Q: The target is an HK97 gp10 family phage protein from Gammaproteobacteria: MQISMQSDIDKAIKQLGALGKQVPFAASVAINQTVKDIQKVEQAAIKRELDKPTPSTVKGIRVSRSSKRKLVGTVFIIPHIDKFLKYQIEGGTRPPRSKAEAVPVSIRLNKYGNIPGRRQGKLAKLLTRPDTFSATIRGVAGIWQRGKGRNRNRVTLLVAYEKETKYSPAFKFYEHAERTTAKRWHRNFNKALSAAIRTAR

The starting nanobody, numbered sequentially along its chain, is: DVQLVESGGGVVQPGGSLRLSCVASGYTSRIADYGWYRQAPGKEREKVAHIVPGLGAFYADSAKGRFTISRDESKNTVYLQMNSLRPEDTAAYYCRADLDGTPREYWGQGTLVTVSS

A model of the two together, with the target as the first chain:
Amino acid sequence: MQISMQSDIDKAIKQLGALGKQVPFAASVAINQTVKDIQKVEQAAIKRELDKPTPSTVKGIRVSRSSKRKLVGTVFIIPHIDKFLKYQIEGGTRPPRSKAEAVPVSIRLNKYGNIPGRRQGKLAKLLTRPDTFSATIRGVAGIWQRGKGRNRNRVTLLVAYEKETKYSPAFKFYEHAERTTAKRWHRNFNKALSAAIRTAR
Amino acid sequence: DVQLVESGGGVVQPGGSLRLSCVASGYTSRIADYGWYRQAPGKEREKVAHIVPGLGAFYADSAKGRFTISRDESKNTVYLQMNSLRPEDTAAYYCRADLDGTPREYWGQGTLVTVSS
């Protein structure tokens, strides 16, 4: 996930006329300050909007700076963190990633690939019944039972294995970036432009 | 398409042993469950055993202690080792596969096992 600051700098350059050469430098400084402001707001928002975020998650919000030749600043999430955090931003359904992924209602295999002893008896009783089998059908991994006679292809779920995790959007990454830009950009630009004009004198 | 080919059936004396094999081919999704069923003349087809990769092997009561299901992942082959055979084990034995992504069941042609003096 990332957002880039690239907006109407070209229009500002045209509006300033004779100061046009100072504007790209001031714009670069202002972009860099604004993406830092966004980074700070995003890091604080992670602490408010996620349950017990790790320091690694907070540090995963990074910036890419602009220059006067490339007037683009970016606030982004590093790929390792983005694999998880994107579901907190956009919502959606995260598939089970590994046998280690936690699911509240599931039957988990032991390290030898077998049903744990206590749960093995329960599943063994189901899997010894006539016409039961294990498979993933219609996106559900579990133990299924076939119908009788002409209904052999009609299958009924008896037990679901570990389920995918569903997320509601919790972290308002884009909204914070947009609001912070709207709040801070003009002040940052005016400050940077004023400083550039003083230095050029 | 999925094909299952059984072999290893034959005639054996009571108390004897046979090892059935089933080679699977033509599948495009994971085989999630391999099974052995049997059908004696005039009877309904019944489950004997099945093996679920990652979960283990499961047996009908009539097979426990005498039959062992196993598989060789490198050969896409499932075996049924049948020991202490009895005349009531006489049946056509069928391999079955259940795949992820479909409710269809797939069967082999069967291999005949006869236990007689």

A: All structures and binding effects here are model predictions, and experiments might show something different.

Q: The first mutant changes D to N at position 100, in the binder's CDR3. D100 rests against target T136 and hydrogen-bonds to its backbone. What happens?

A: Predicted binding is improved, and this mutant becomes the parent. N100 keeps both contacts, while binder L55 gains a backbone hydrogen bond to target Q120 and binder F58 reaches target L123. A neutral amide may suit this spot because target E90 lies nearby.

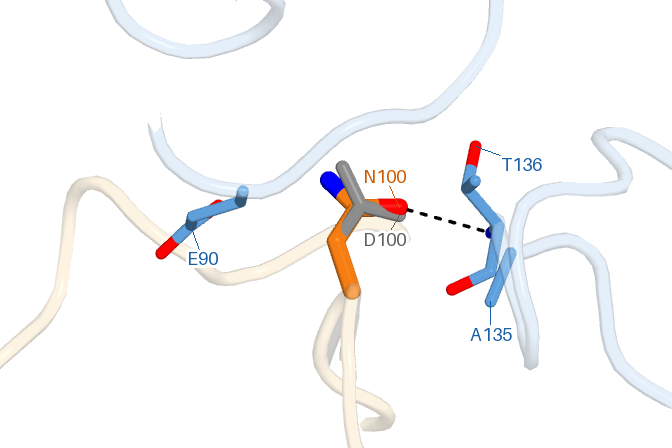
D to N at position 100 near target E90, A135 and T136, with the old binder overlaid on the new pose, the old side chain gray, the new orange and target residues blue. Only one of the repeated predictions is pictured each time, with dashes for its possible hydrogen bonds; some don't hold up in repeat predictions, and the text doesn't count them.

Q: Next come R to K at position 30 and E to R at position 105. R30, in CDR1, has no steady contact; E105, in CDR3, forms salt bridges with target R146 and R152.

A: Predicted affinity is much lower, with no reliable binding pose. Placing a positive charge against those arginines is the likely cause, although neither substitution is tested alone.

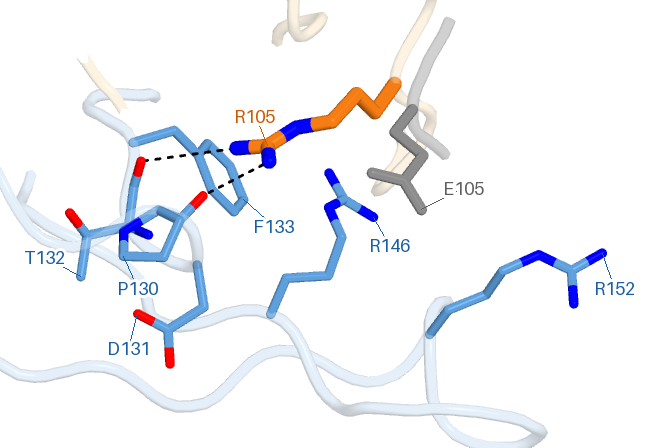
E to R at position 105, near target R146 and R152.

Q: What about F to Y at position 58 with L to I at position 99? F58, in CDR2, lies against target L123, A124 and L127; L99, in CDR3, grazes target A135 and I137.

A: Predicted binding is essentially unchanged, so the parent stays. Y58 keeps the packing and adds a hydrogen bond to target Q120, while I99 remains peripheral. An extra hydrogen bond need not bring a net gain.

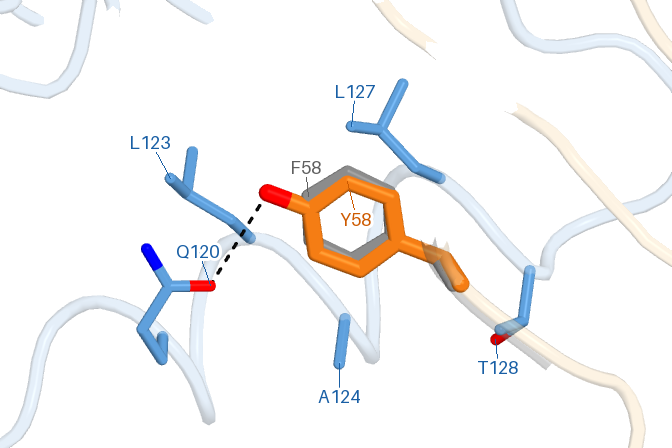
F to Y at position 58, beside target Q120, L123, A124 and L127.

Q: And N to L at position 100 with R to I at position 104? N100 bonds to the backbone of target T136, and R104, in CDR3, bonds through its own backbone to target R146.

A: This is a far poorer predicted binder, and it cannot be placed confidently. Leucine's side chain cannot hydrogen-bond, which may matter beside T136, but I104 could also be responsible.

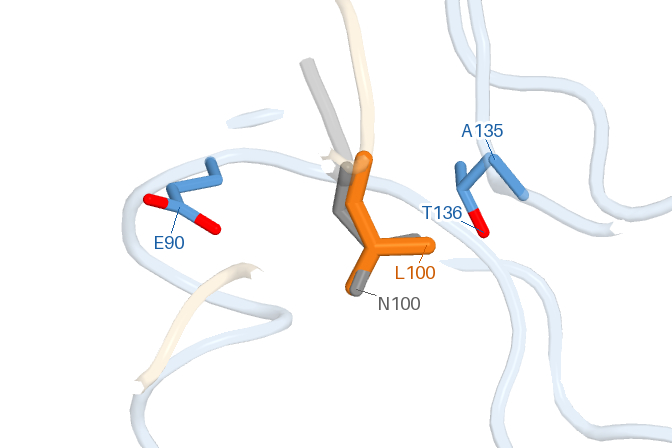
N to L at position 100, overlaid on the parent's pose near target E90, A135 and T136.

Q: In CDR1, D33 hydrogen-bonds to the backbone of target S134. What does D to T at position 33 do?

A: Predicted affinity is lower. T33 keeps that bond, but binder L55, F58 and R96 lose their contacts with target Q120, L123 and T132, respectively. The effect may therefore come from a shift in the surrounding fit.

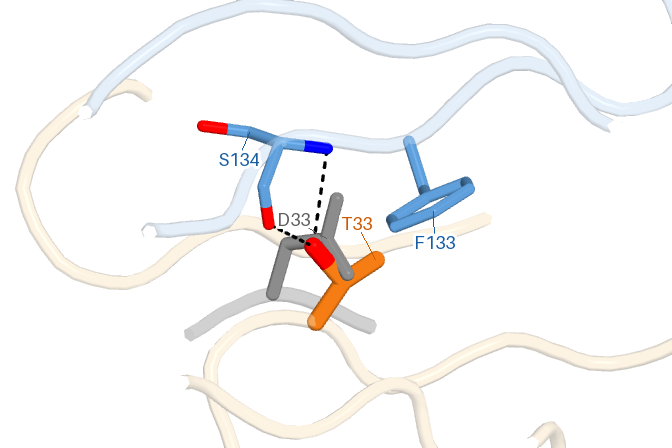
D to T at position 33, beside target F133 and S134.

Q: How does R to P at position 104 fare, given R104's backbone bond to target R146?

A: Predicted binding is about the same, and the substitution is not kept. P104 only brushes target R146 and N153, so both the arginine and its bond appear dispensable.

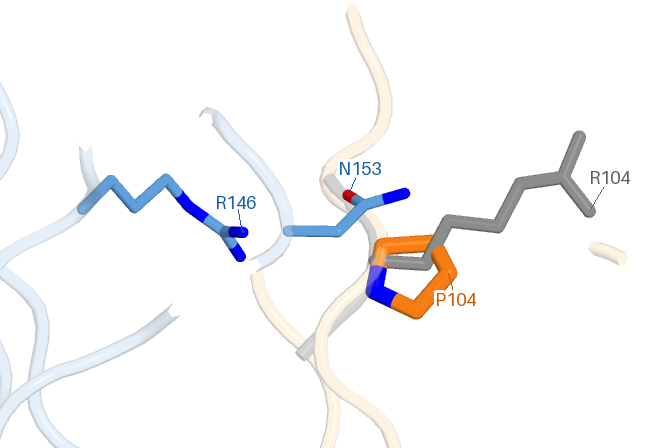
R to P at position 104, near target R146 and N153.

Q: Now take S to Y at position 29 with N to E at position 100. S29, in CDR1, has no lasting contact, while N100 bonds to target T136.

A: Predicted binding is sharply reduced, and no dependable pose emerges. A longer, negative side chain may sit badly near target E90, though the bulky Y29 cannot be ruled out.

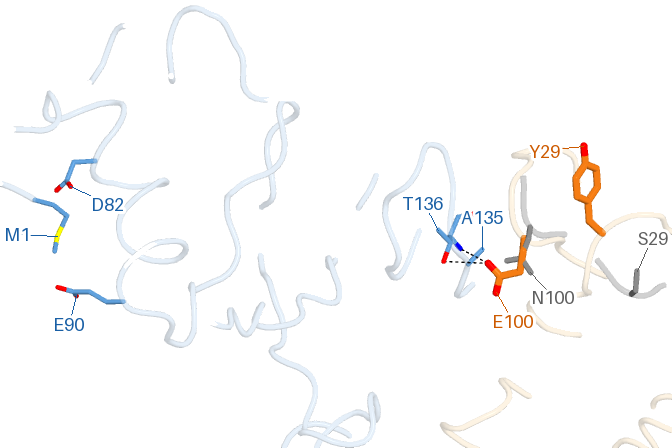
N to E at position 100 and S to Y at position 29, with target M1, D82, E90, A135 and T136.

Q: H50, in CDR2, bonds to the backbone of target L127 and touches target F133. What about H to P at position 50?

A: Predicted affinity holds roughly level, leaving the parent in place. P50 lies against L127, and this nonpolar contact may offset those it gives up.

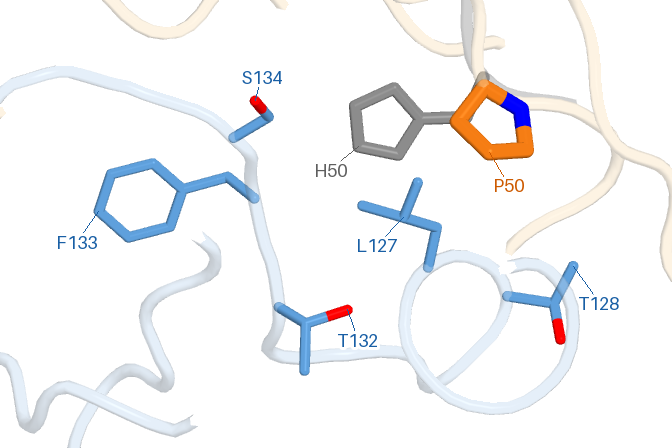
H to P at position 50, near target L127, T128 and F133.

Q: What follows from R to Y at both positions 96 and 104? R96, in CDR3, bonds to the backbone of target T132 but sits near the like-charged target R146, to which R104's backbone bonds.

A: The mutant is a much poorer predicted binder, with an uncertain pose. The rings may crowd this region, but their separate effects are unknown.

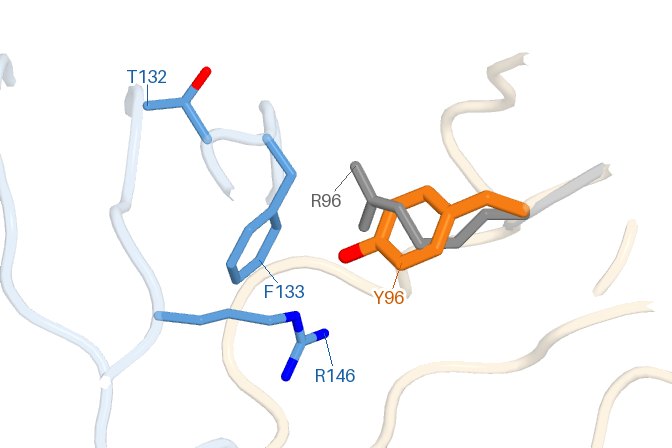
R to Y at position 96, overlaid on the parent's pose near target T132, F133 and R146.

Q: And D to E at position 33, where aspartate bonds to target S134?

A: Predicted binding is reduced. E33 keeps the bond and touches target F133, but binder K47 loses a hydrogen bond to target T132 and binder H50 leaves F133. The longer side chain may displace its neighbors.

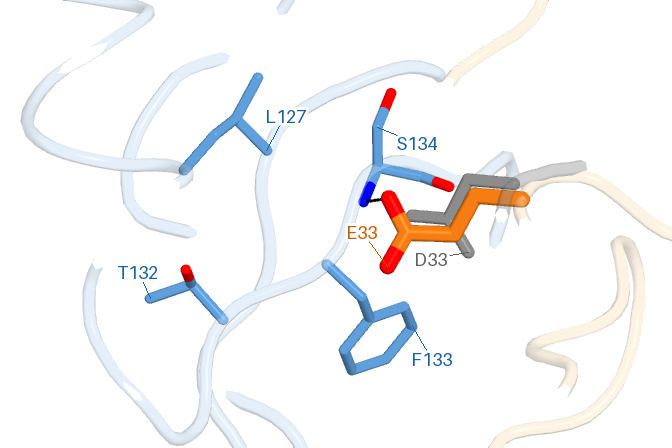
D to E at position 33, near target T132, F133 and S134.

Q: Suppose D to T at position 33 is combined with H to P at position 50. D33 bonds to target S134, and H50 contacts target L127 and F133.

A: Predicted affinity is higher, making this the new parent. T33 keeps the S134 bond and meets F133, while P50 rests on L127. Alone, T33 is unfavorable and P50 neutral, so the gain depends on the pairing. Perhaps removing histidine lets threonine settle against F133.

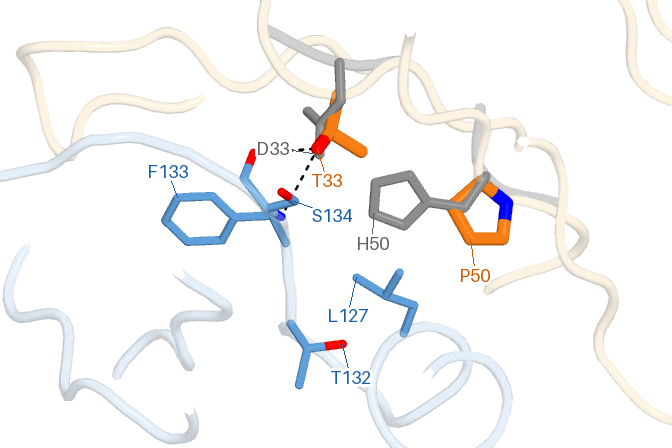
D to T at position 33 and H to P at position 50, with target L127, T132, F133 and S134.

Q: Next are R to E at position 96 and R to P at position 104. R96 now sits near target R146 and R152, and R104's backbone still bonds to R146.

A: This is a better predicted binder, and both substitutions carry forward. E96 makes no steady contact, and P104 only skims target R146 and N153. Relief of charge repulsion is plausible, since P104 alone is neutral in the earlier parent, but E96 is never tested by itself.

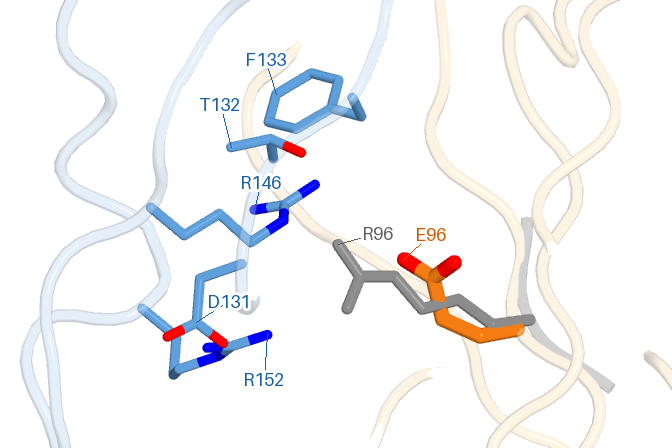
R to E at position 96, near target R146 and R152.

Q: T33 touches target F133 and bonds to target S134. What about T to F at position 33?

A: Predicted affinity is far lower, and the binder has no convincing placement. Phenylalanine lacks the hydroxyl and is probably too large for this space.

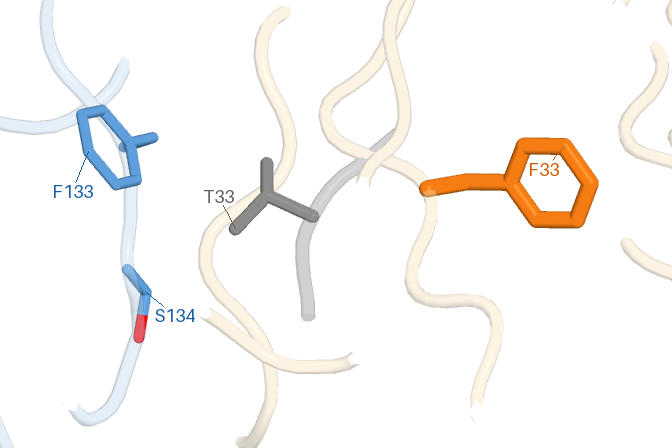
T to F at position 33, overlaid on the parent's pose beside target F133 and S134.

Q: What does F to L at position 58 do, where the ring covers target L123, A124 and L127?

A: Predicted binding is greatly reduced, with no trustworthy pose. Leucine is hydrophobic too, but may lack the reach and flat face to cover this helix.

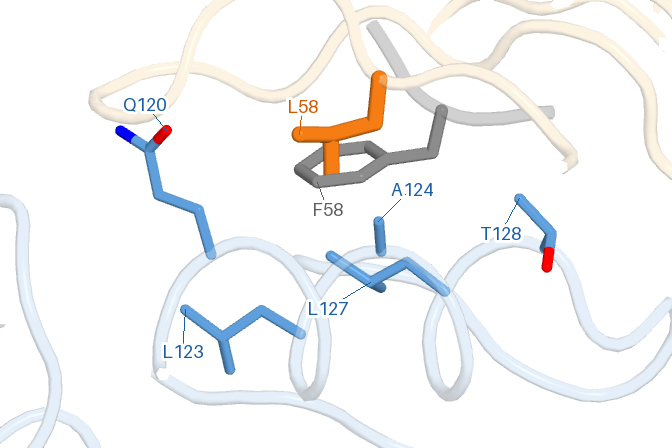
F to L at position 58, beside target L123, A124 and L127.

Q: And F to M at position 58, against that same patch?

A: Predicted affinity is lower, though less severely than with leucine. M58 holds target A124 and L127 but loses L123. Its flexible chain seems only a partial replacement for an aromatic ring.

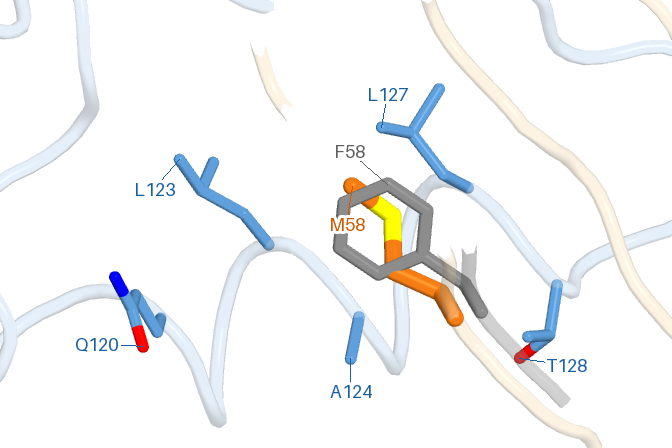
F to M at position 58, beside target L123, A124 and L127.

Q: A57, in CDR2, has no steady contact with the target. How does A to V at position 57 fare?

A: It gives a much poorer predicted binder. V57 makes no steady contact either, so the contacts do not explain the result. Its branched side chain might disturb the loop beside binder F58.

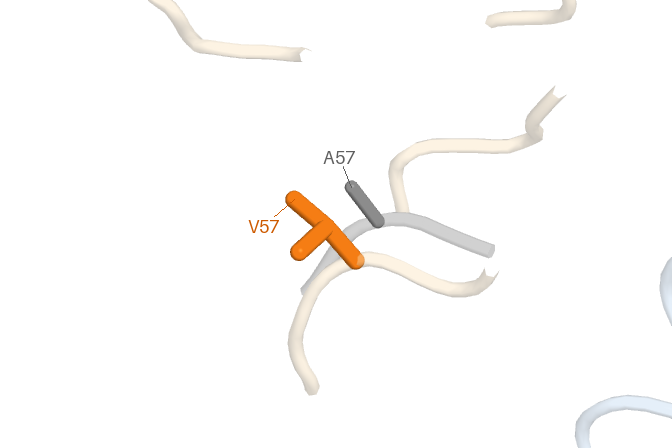
A to V at position 57, with no target residue close enough to draw.

Q: Which design is best overall?

A: The parent carrying T33, P50, E96, N100 and P104. Its predicted binding is greatly improved over the start, with moderate confidence in the interface. Its sequence is: DVQLVESGGGVVQPGGSLRLSCVASGYTSRIATYGWYRQAPGKEREKVAPIVPGLGAFYADSAKGRFTISRDESKNTVYLQMNSLRPEDTAAYYCEADLNGTPPEYWGQGTLVTVSS

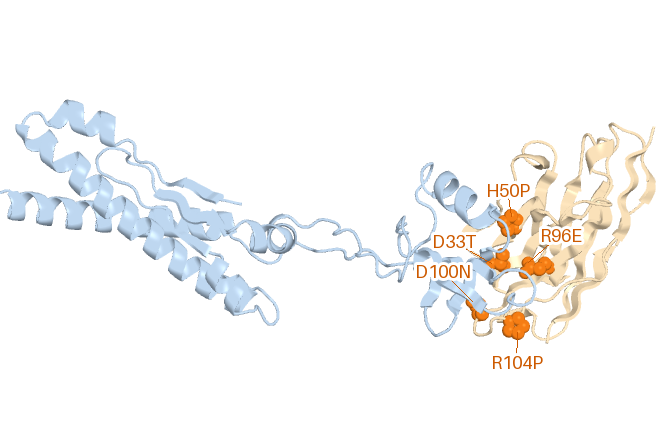
The final complex, with the target pale blue, the binder pale orange and side chains differing from the start as orange spheres.

Q: What does this target want from a binder?

A: The predictions favor an aromatic residue at binder position 58 against target L123, A124 and L127, and threonine at 33 paired with proline at 50 around target L127, F133 and S134. Along the target's strand, they favor a neutral amide at binder position 100, bonding to T136 alongside binder G101. Binder K47, never varied, bonds to the backbone of target L127, R129 and T132.

Target R146 and R152 appear to want acidic partners: binder D98 pairs with R146, E105 pairs with both, and E96 may help from a distance.

The predictions disfavor a large side chain at binder position 33, leucine or methionine at 58, and valine at 57. Arginine at 105, leucine or glutamate at 100, and tyrosine at 96 also look risky, though each appears only alongside another substitution.